The target is a Knr4/Smi1-like domain-containing protein from Bacillota: MSFNLMSLQAMEKSKGYFQNRNALLTEFPEYFTDEDIEEMKDERIKPYLFNKKWIPFAEYCDSCFLMLDFDPAKEGKEGQIICYIHDPDEVIYAAESLTKLIEGIMEEIE

The starting binder is a nanobody, numbered sequentially along its chain: QVQLQESGGGLVQPGGSLRLSCAASGTLFSLHTMGWYRQAPGKERELVASILPFGKTKYAESVEGRFTISRDNVKNTLYLQMNSLKPEDTAMYYCRDDDLGSWGQGTQVTVSS

Modelled complex:
Amino acid sequence: MSFNLMSLQAMEKSKGYFQNRNALLTEFPEYFTDEDIEEMKDERIKPYLFNKKWIPFAEYCDSCFLMLDFDPAKEGKEGQIICYIHDPDEVIYAAESLTKLIEGIMEEIE
Amino acid sequence: QVQLQESGGGLVQPGGSLRLSCAASGTLFSLHTMGWYRQAPGKERELVASILPFGKTKYAESVEGRFTISRDNVKNTLYLQMNSLKPEDTAMYYCRDDDLGSWGQGTQVTVSS
Repeated sequence: MSFNLMSLQAMEKSKGYFQNRNALLTEFPEYFTDEDIEEMKDERIKPYLFNKKWIPFAEYCDSCFLMLDFDPAKEGKEGQIICYIHDPDEVIYAAESLTKLIEGIMEEIE
Repeated sequence: QVQLQESGGGLVQPGGSLRLSCAASGTLFSLHTMGWYRQAPGKERELVASILPFGKTKYAESVEGRFTISRDNVKNTLYLQMNSLKPEDTAMYYCRDDDLGSWGQGTQVTVSS
């Protein structure tokens, strides 16, 4: 199990990686077909690839960047935790809050 | 401590089908890469299929086209649909959380006339 909080310096680097901008999945048709976007659909997460209000703060299990989501979709909650997975680039739901995420991680250790 | 419990094994004739299930107890199941492994008598445990959090899958050559791995992140359950079973598929099948290194207890699959 691998959960690593980012230093402030690491958070700044991760923010640069995520391109401090808003970009919808539909803006990248070379990478995402309409079918891909439908499969990725989650009523809690807006269909962005990059969003300025998604704040990376940790790495989990080597390939997942955990982010605080301050721009949720209609079924989501402000401050919910989402996960960015690189290769393929995808965003999935992790937990409703940082507290719930930590509780879940503690289950894995205990 | 995360727990994994397999079910659905049994005795089946060649050409038959079985569906294995693995119930996971952790609430972060949706974030984990999960896999099915098998171990035949006298052989090393081998990967059968794996599935990433978003659903990307990989299969051993020997089962590709016949087996399908899937997951239900609401029920925290991993599945293996096994079709066109052959005697060489006989083994103990294990669920594994590849991110935590956790194993289930295994469920026996026996393909025999």

The site combines hydrophobic surface with acidic side chains. The nanobody's CDR1 loop lies against a target helix spanning Leu101 to Glu108 and against the strand residues Tyr60, Ile92 and Ala94. CDR2 meets target Met40, Ile85, Glu90 and Ile92, while CDR3 reaches Met1 and Glu108. All structures and binding effects described here are computed predictions, not experimental measurements.

## Mutant L28F

With L28F in CDR1, predicted affinity falls sharply. Leu28 nestles among target Tyr60, Leu101, Gly104, Ile105 and Glu108, whereas the mutant cannot be placed reliably. The recess probably fits a branched aliphatic group better than a rigid ring.

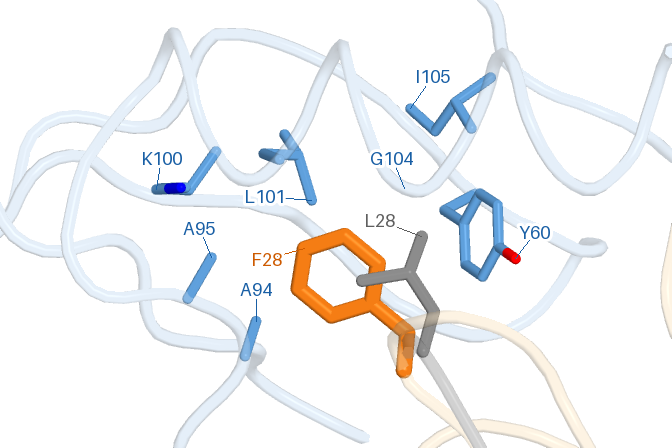
L28F overlaid on the earlier pose, with the old side chain gray, the new one orange and target residues, including Tyr60 and Leu101, blue. These views use one predicted model apiece and draw its polar contacts as dashes; only those that persist from model to model count as bonds in the text.

## Mutant S30I

The CDR1 change S30I scores far below the starting design. Ser30 only grazes target Ile92 and Tyr93, and with isoleucine no dependable complex emerges. There may be too little room for a branched side chain.

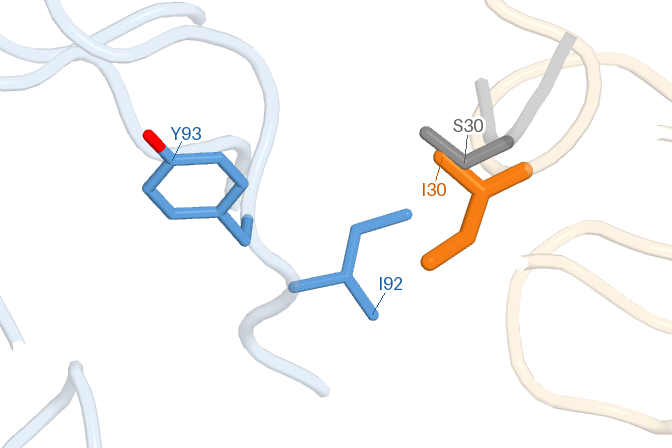
S30I overlaid on the earlier pose, beside target Ile92 and Tyr93.

## Mutant T27I/F54Q

Together, T27I and F54Q are predicted to diminish binding. In CDR1, Thr27 hydrogen-bonds to target Glu107; in CDR2, Phe54 rests on target Met40, Glu90 and Ile92. The mutant's placement is uncertain, and losing either the hydroxyl or the hydrophobic ring could be responsible.

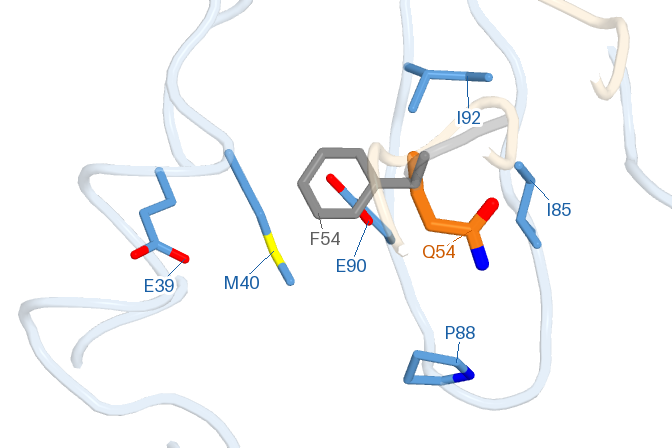
F54Q near target Met40, Glu90 and Ile92.

## Mutant G26R/T27I

Pairing G26R with T27I sends computed binding steeply down. Gly26 of CDR1 brushes target Glu107, but the mutant gives no trustworthy arrangement in which arginine could be seen to pair with that acid. Lost glycine flexibility and the missing Thr27 hydroxyl are both plausible causes.

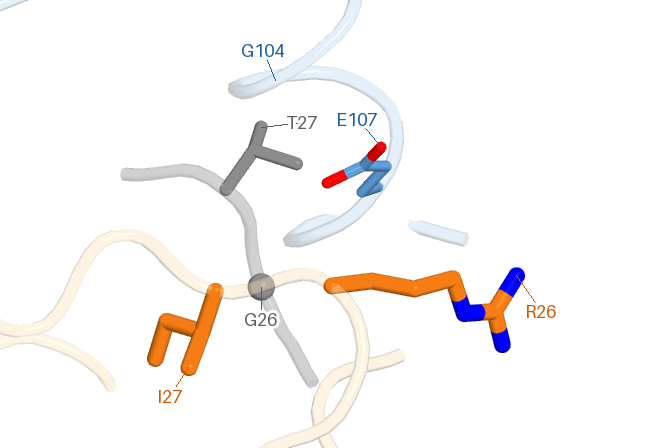
G26R and T27I overlaid on the earlier pose, beside target Gly104 and Glu107.

## Mutant L31M/F54K

L31M with F54K leaves predicted affinity about the same, and neither is kept. Binder Met31 retains leucine's contacts with target Tyr60, Ile92 and Ala94 but loses Cys83. Binder Lys54 gives up target Met40 and Ile92 and stays on Glu90, whose opposite charge may offset the reduced packing.

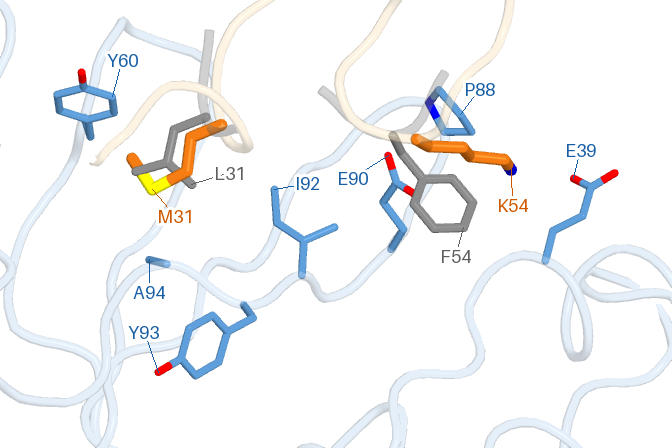
L31M and F54K with target Tyr60, Glu90, Ile92 and Ala94.

## Mutant L52S

L52S scores level with the starting design and is set aside. Neither side chain at this CDR2 position touches the target consistently, which likely explains the indifference.

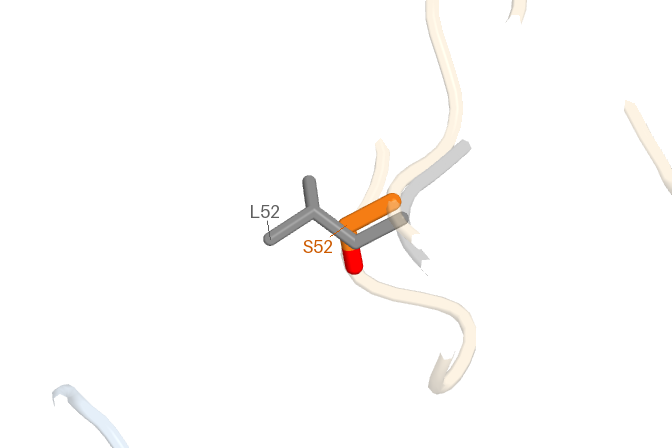
L52S, with no target residue close enough to be drawn.

## Mutant F54L

Predicted affinity rises with F54L, and this mutant becomes the current lead. Binder Leu54 keeps the ring's contacts with target Met40, Glu90 and Ile92, and binder Leu52 now reaches target Pro88. A smaller hydrophobic group may let CDR2 settle more closely.

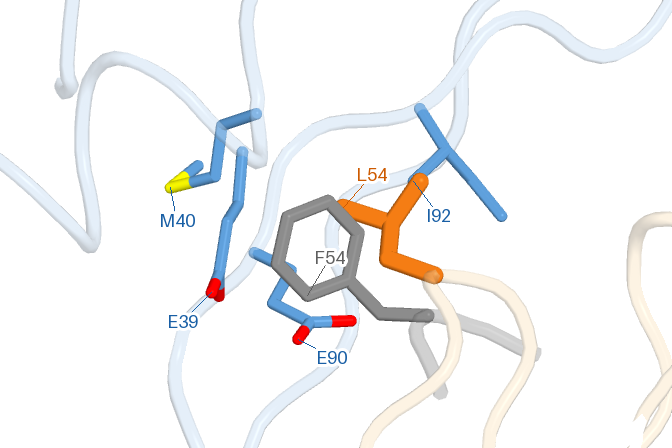
F54L against target Met40, Glu90 and Ile92.

## Mutant L100F

The CDR3 change L100F is predicted to diminish binding greatly. In the current lead, Leu100 leans on target Glu108; with phenylalanine, the binding mode is unresolved. The ring may be too bulky for this spot.

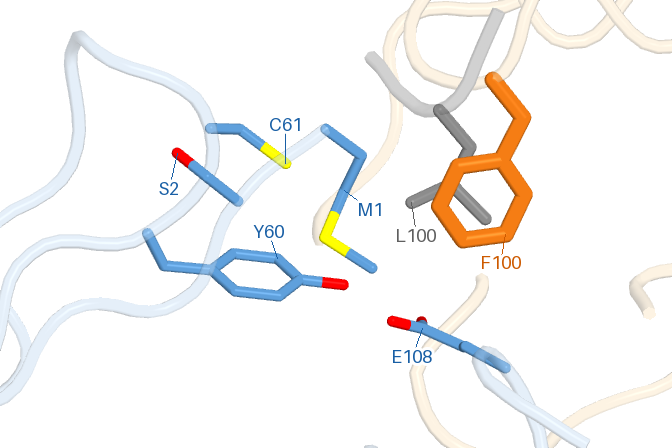
L100F near target Met1, Tyr60 and Glu108.

## Mutant G55R

Computed binding holds steady with G55R, which is not adopted. Gly55 in CDR2 has no lasting target contact, and arginine merely skims target Glu39, although binder Leu100 regains target Met1. The added charge seems too loosely engaged to matter.

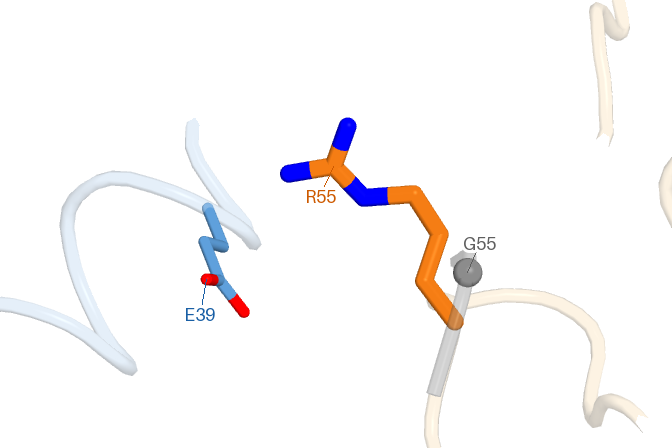
G55R beside target Glu39.

## Mutant L52E/P53T

When L52E and P53T are combined, predicted affinity decreases. Binder Glu52 loses leucine's contact with target Pro88, and Thr53 keeps target Ile85 but not Ile92. Binder Leu54 also shifts from target Met40 and Ile92 to Ile85 and Pro88. Disturbed packing, or a new negative charge near an acidic surface, could explain the decline.

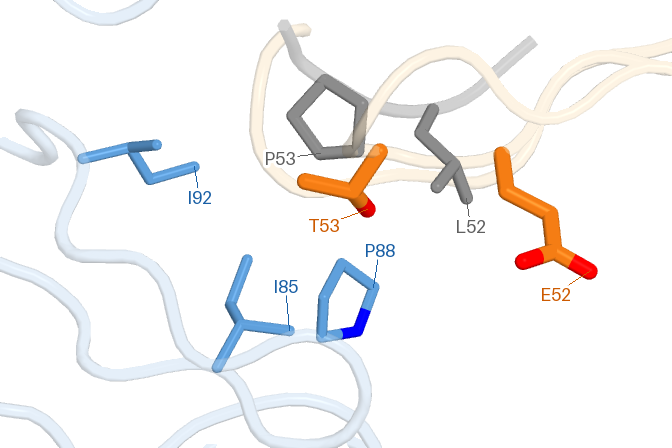
L52E and P53T near target Ile85, Pro88 and Ile92.

## Mutant L100Y

L100Y scores far below the current lead. Leucine's fit against target Glu108 gives way to a complex that cannot be modelled with confidence. As with phenylalanine, an aromatic ring appears unsuitable, and a hydroxyl does not rescue it.

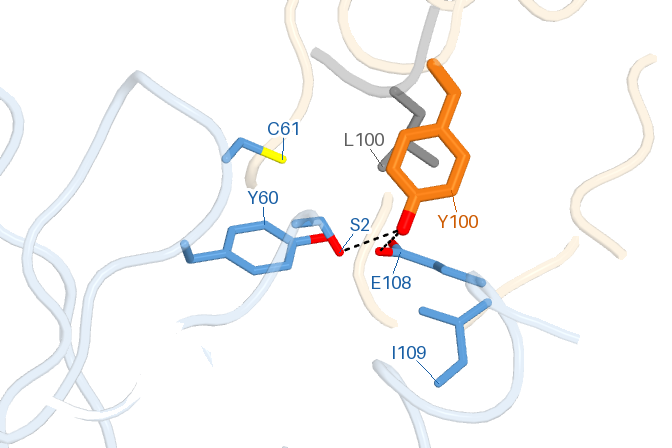
L100Y near target Tyr60, Cys61 and Glu108.

## Mutant T27S/L31I

T27S and L31I are together predicted to boost binding, and both join F54L in the current lead. Binder Ser27 preserves the hydrogen bonds to target Glu107 while shedding threonine's packing there. Binder Ile31, like leucine, touches target Tyr60, Ile92 and Ala94. Such similar contacts do not explain the gain, and neither change can be credited alone.

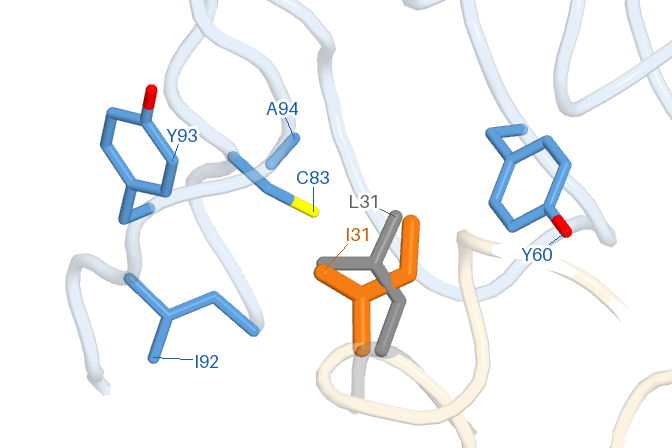
L31I among target Tyr60, Ile92 and Ala94.

## Mutant S27T/K56R

Computed binding goes down with S27T and K56R. Binder Thr27 keeps the hydrogen bonds to target Glu107 and packs against it again. In CDR2, Lys56 forms a salt bridge with target Asp36, whereas Arg56 lies on target Pro88. Losing that ion pair may be costly, though threonine could also contribute.

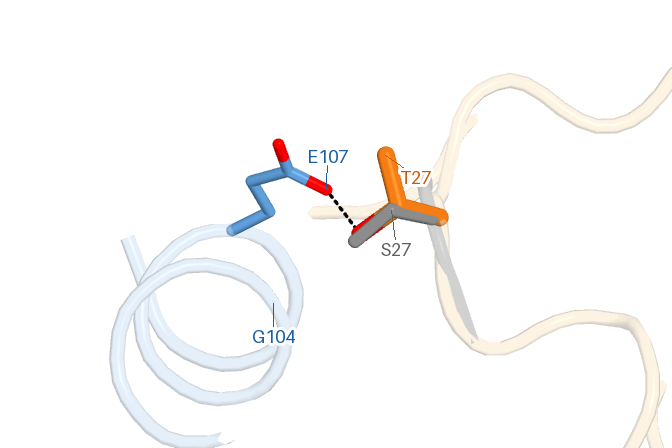
S27T beside target Gly104 and Glu107.

## Mutant S27T/L100K

With S27T and L100K, predicted affinity falls steeply. No reliable geometry remains for judging either residue's former contact with target Glu107. Since earlier designs accommodate Thr27, lysine is the likelier culprit, despite a charge complementary to target Glu108, which leucine had rested against.

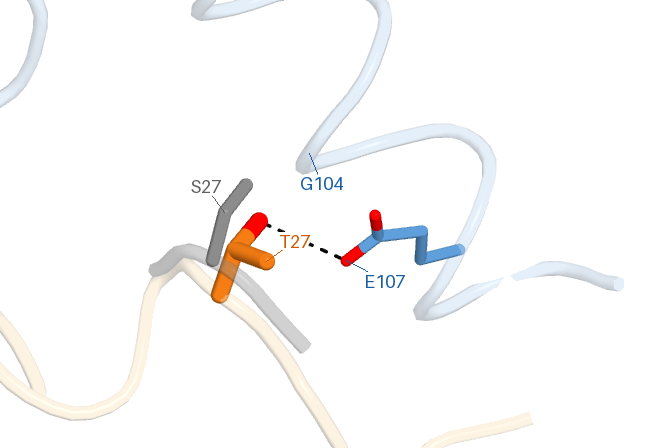
S27T with target Gly104 and Glu107.

## Mutant S27L

S27L scores below the current lead. Leucine spreads over target Glu103, Gly104 and Glu107 and keeps the backbone hydrogen bond to Glu107, but cannot make serine's side-chain bond. The salt bridge from binder Lys56 to target Asp36 also disappears. Extra packing apparently fails to repay these polar losses.

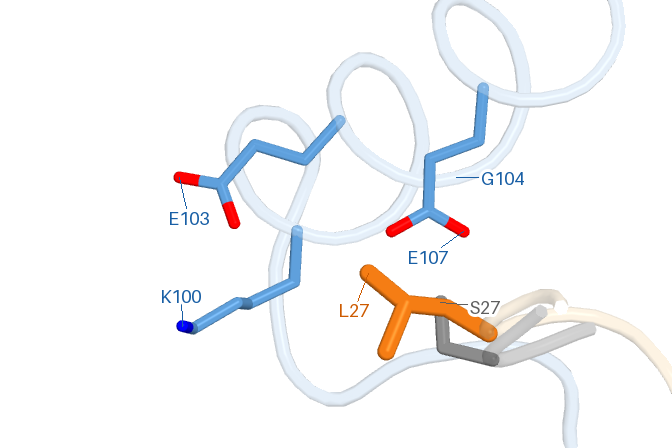
S27L near target Glu103, Gly104 and Glu107.

## Mutant P53G/G55R

Predicted affinity increases greatly with P53G and G55R, and both are carried forward. Gly53 trades proline's packing on target Ile92 for glancing contacts. Arg55, replacing a glycine with no stable contact, lies against target Phe32, Met40, Pro88 and Glu90, forms a salt bridge with Asp36 and hydrogen-bonds to the Asp89 backbone. Its own backbone bonds to Glu90.

CDR1 rearranges too. Ser30 bonds to the backbone of target Tyr93, and binder Ile31 and His32 reach target Met1, while Ser27 loses its bonds to target Glu107 and Ile31 its packing on target Tyr60. Because G55R alone is neutral in an earlier lead, removing the rigid proline may be what lets arginine reach this acidic patch. P53G is not tested alone.

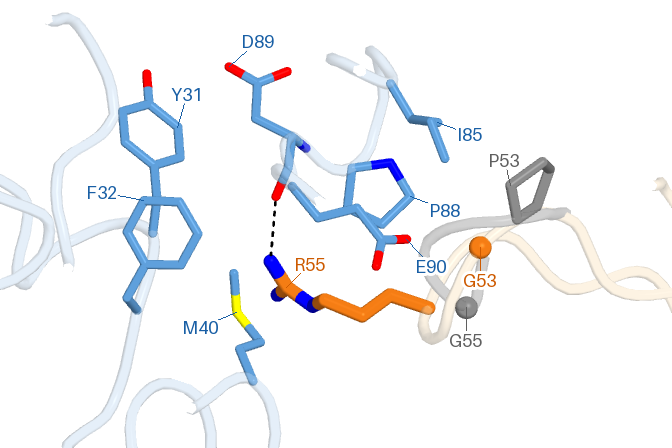
P53G and G55R, with the old binder overlaid on the new pose, near target Phe32, Met40, Pro88, Asp89 and Glu90.

## Mutant L28Y/L52I

L28Y with L52I is predicted to diminish binding severely. Binder Ile52 touches target Ile85 just as leucine does. Binder Tyr28 loses target Ile105 but adds Ala94, Ala95 and Lys100, plus hydrogen bonds to Lys100 and Glu108. These richer contacts do not explain the drop, although the L28F result suggests that a ring strains this recess.

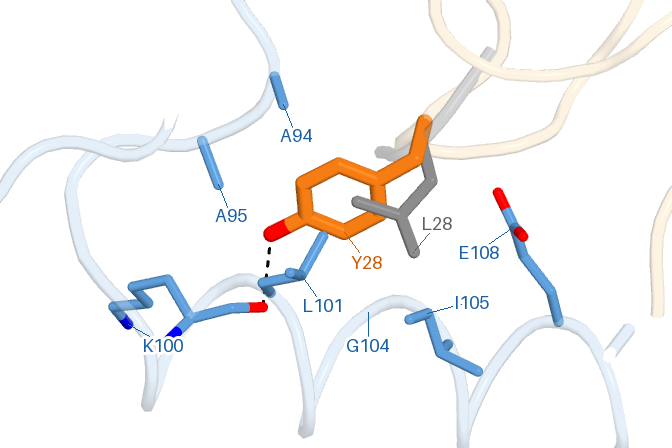
L28Y among target Ala94, Lys100, Leu101, Ile105 and Glu108.

## Mutant I31W/D99L

Under I31W and D99L, computed binding goes down. Binder Trp31 leaves target Met1, keeps Phe3 and Ala94, and extends over Tyr60, Leu66, Cys83 and Leu101. In CDR3, Leu99 touches target Met1 as aspartate does. Binder His32 loses its packing on target Met1 and Glu108, so the indole may displace its neighbor, though removing the aspartate could also matter.

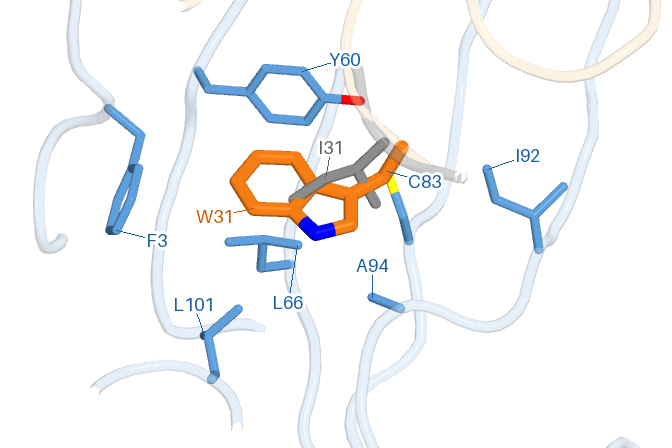
I31W among target Phe3, Tyr60, Leu66 and Cys83.

## The resulting design

The best design carries T27S, L31I, P53G, F54L and G55R. It scores far above the starting nanobody, with a confidently predicted interface.

Its sequence is: QVQLQESGGGLVQPGGSLRLSCAASGSLFSIHTMGWYRQAPGKERELVASILGLRKTKYAESVEGRFTISRDNVKNTLYLQMNSLKPEDTAMYYCRDDDLGSWGQGTQVTVSS

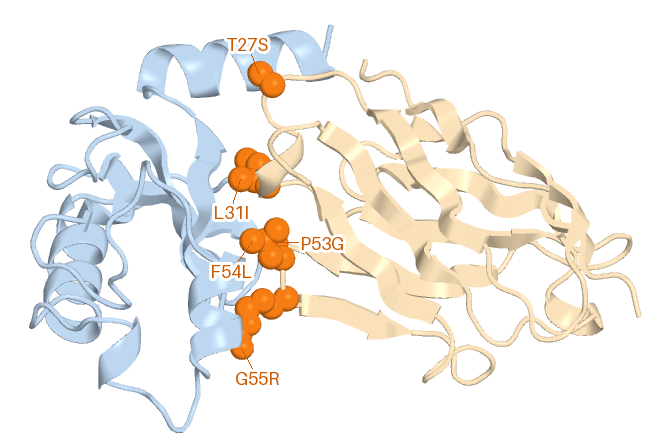
The final complex, with the target pale blue, the binder pale orange and side chains that differ from the start as orange spheres.

Against this target, the predictions favor medium-sized aliphatic side chains at the packing positions: binder Leu28 against the target helix, Ile31 against target Met1, Phe3 and Ala94, and Leu100 against target Glu108. A small, polar Ser30 and nearby His32 supply the binder's hydrogen bonds to target Tyr93 and Glu108.

In CDR2, they favor leucine at 54, and glycine at 53 together with arginine at 55, whose long, charged side chain suits the mixed surface around target Asp36, Met40 and Glu90. Serine at binder position 27 and lysine at 56 seem worth keeping, on less direct evidence. The predictions argue against aromatic rings at binder positions 28 and 100, isoleucine at 30, large hydrophobic groups at 27 and probably lysine at 100. Bulk that merely adds contacts does not reliably raise predicted affinity.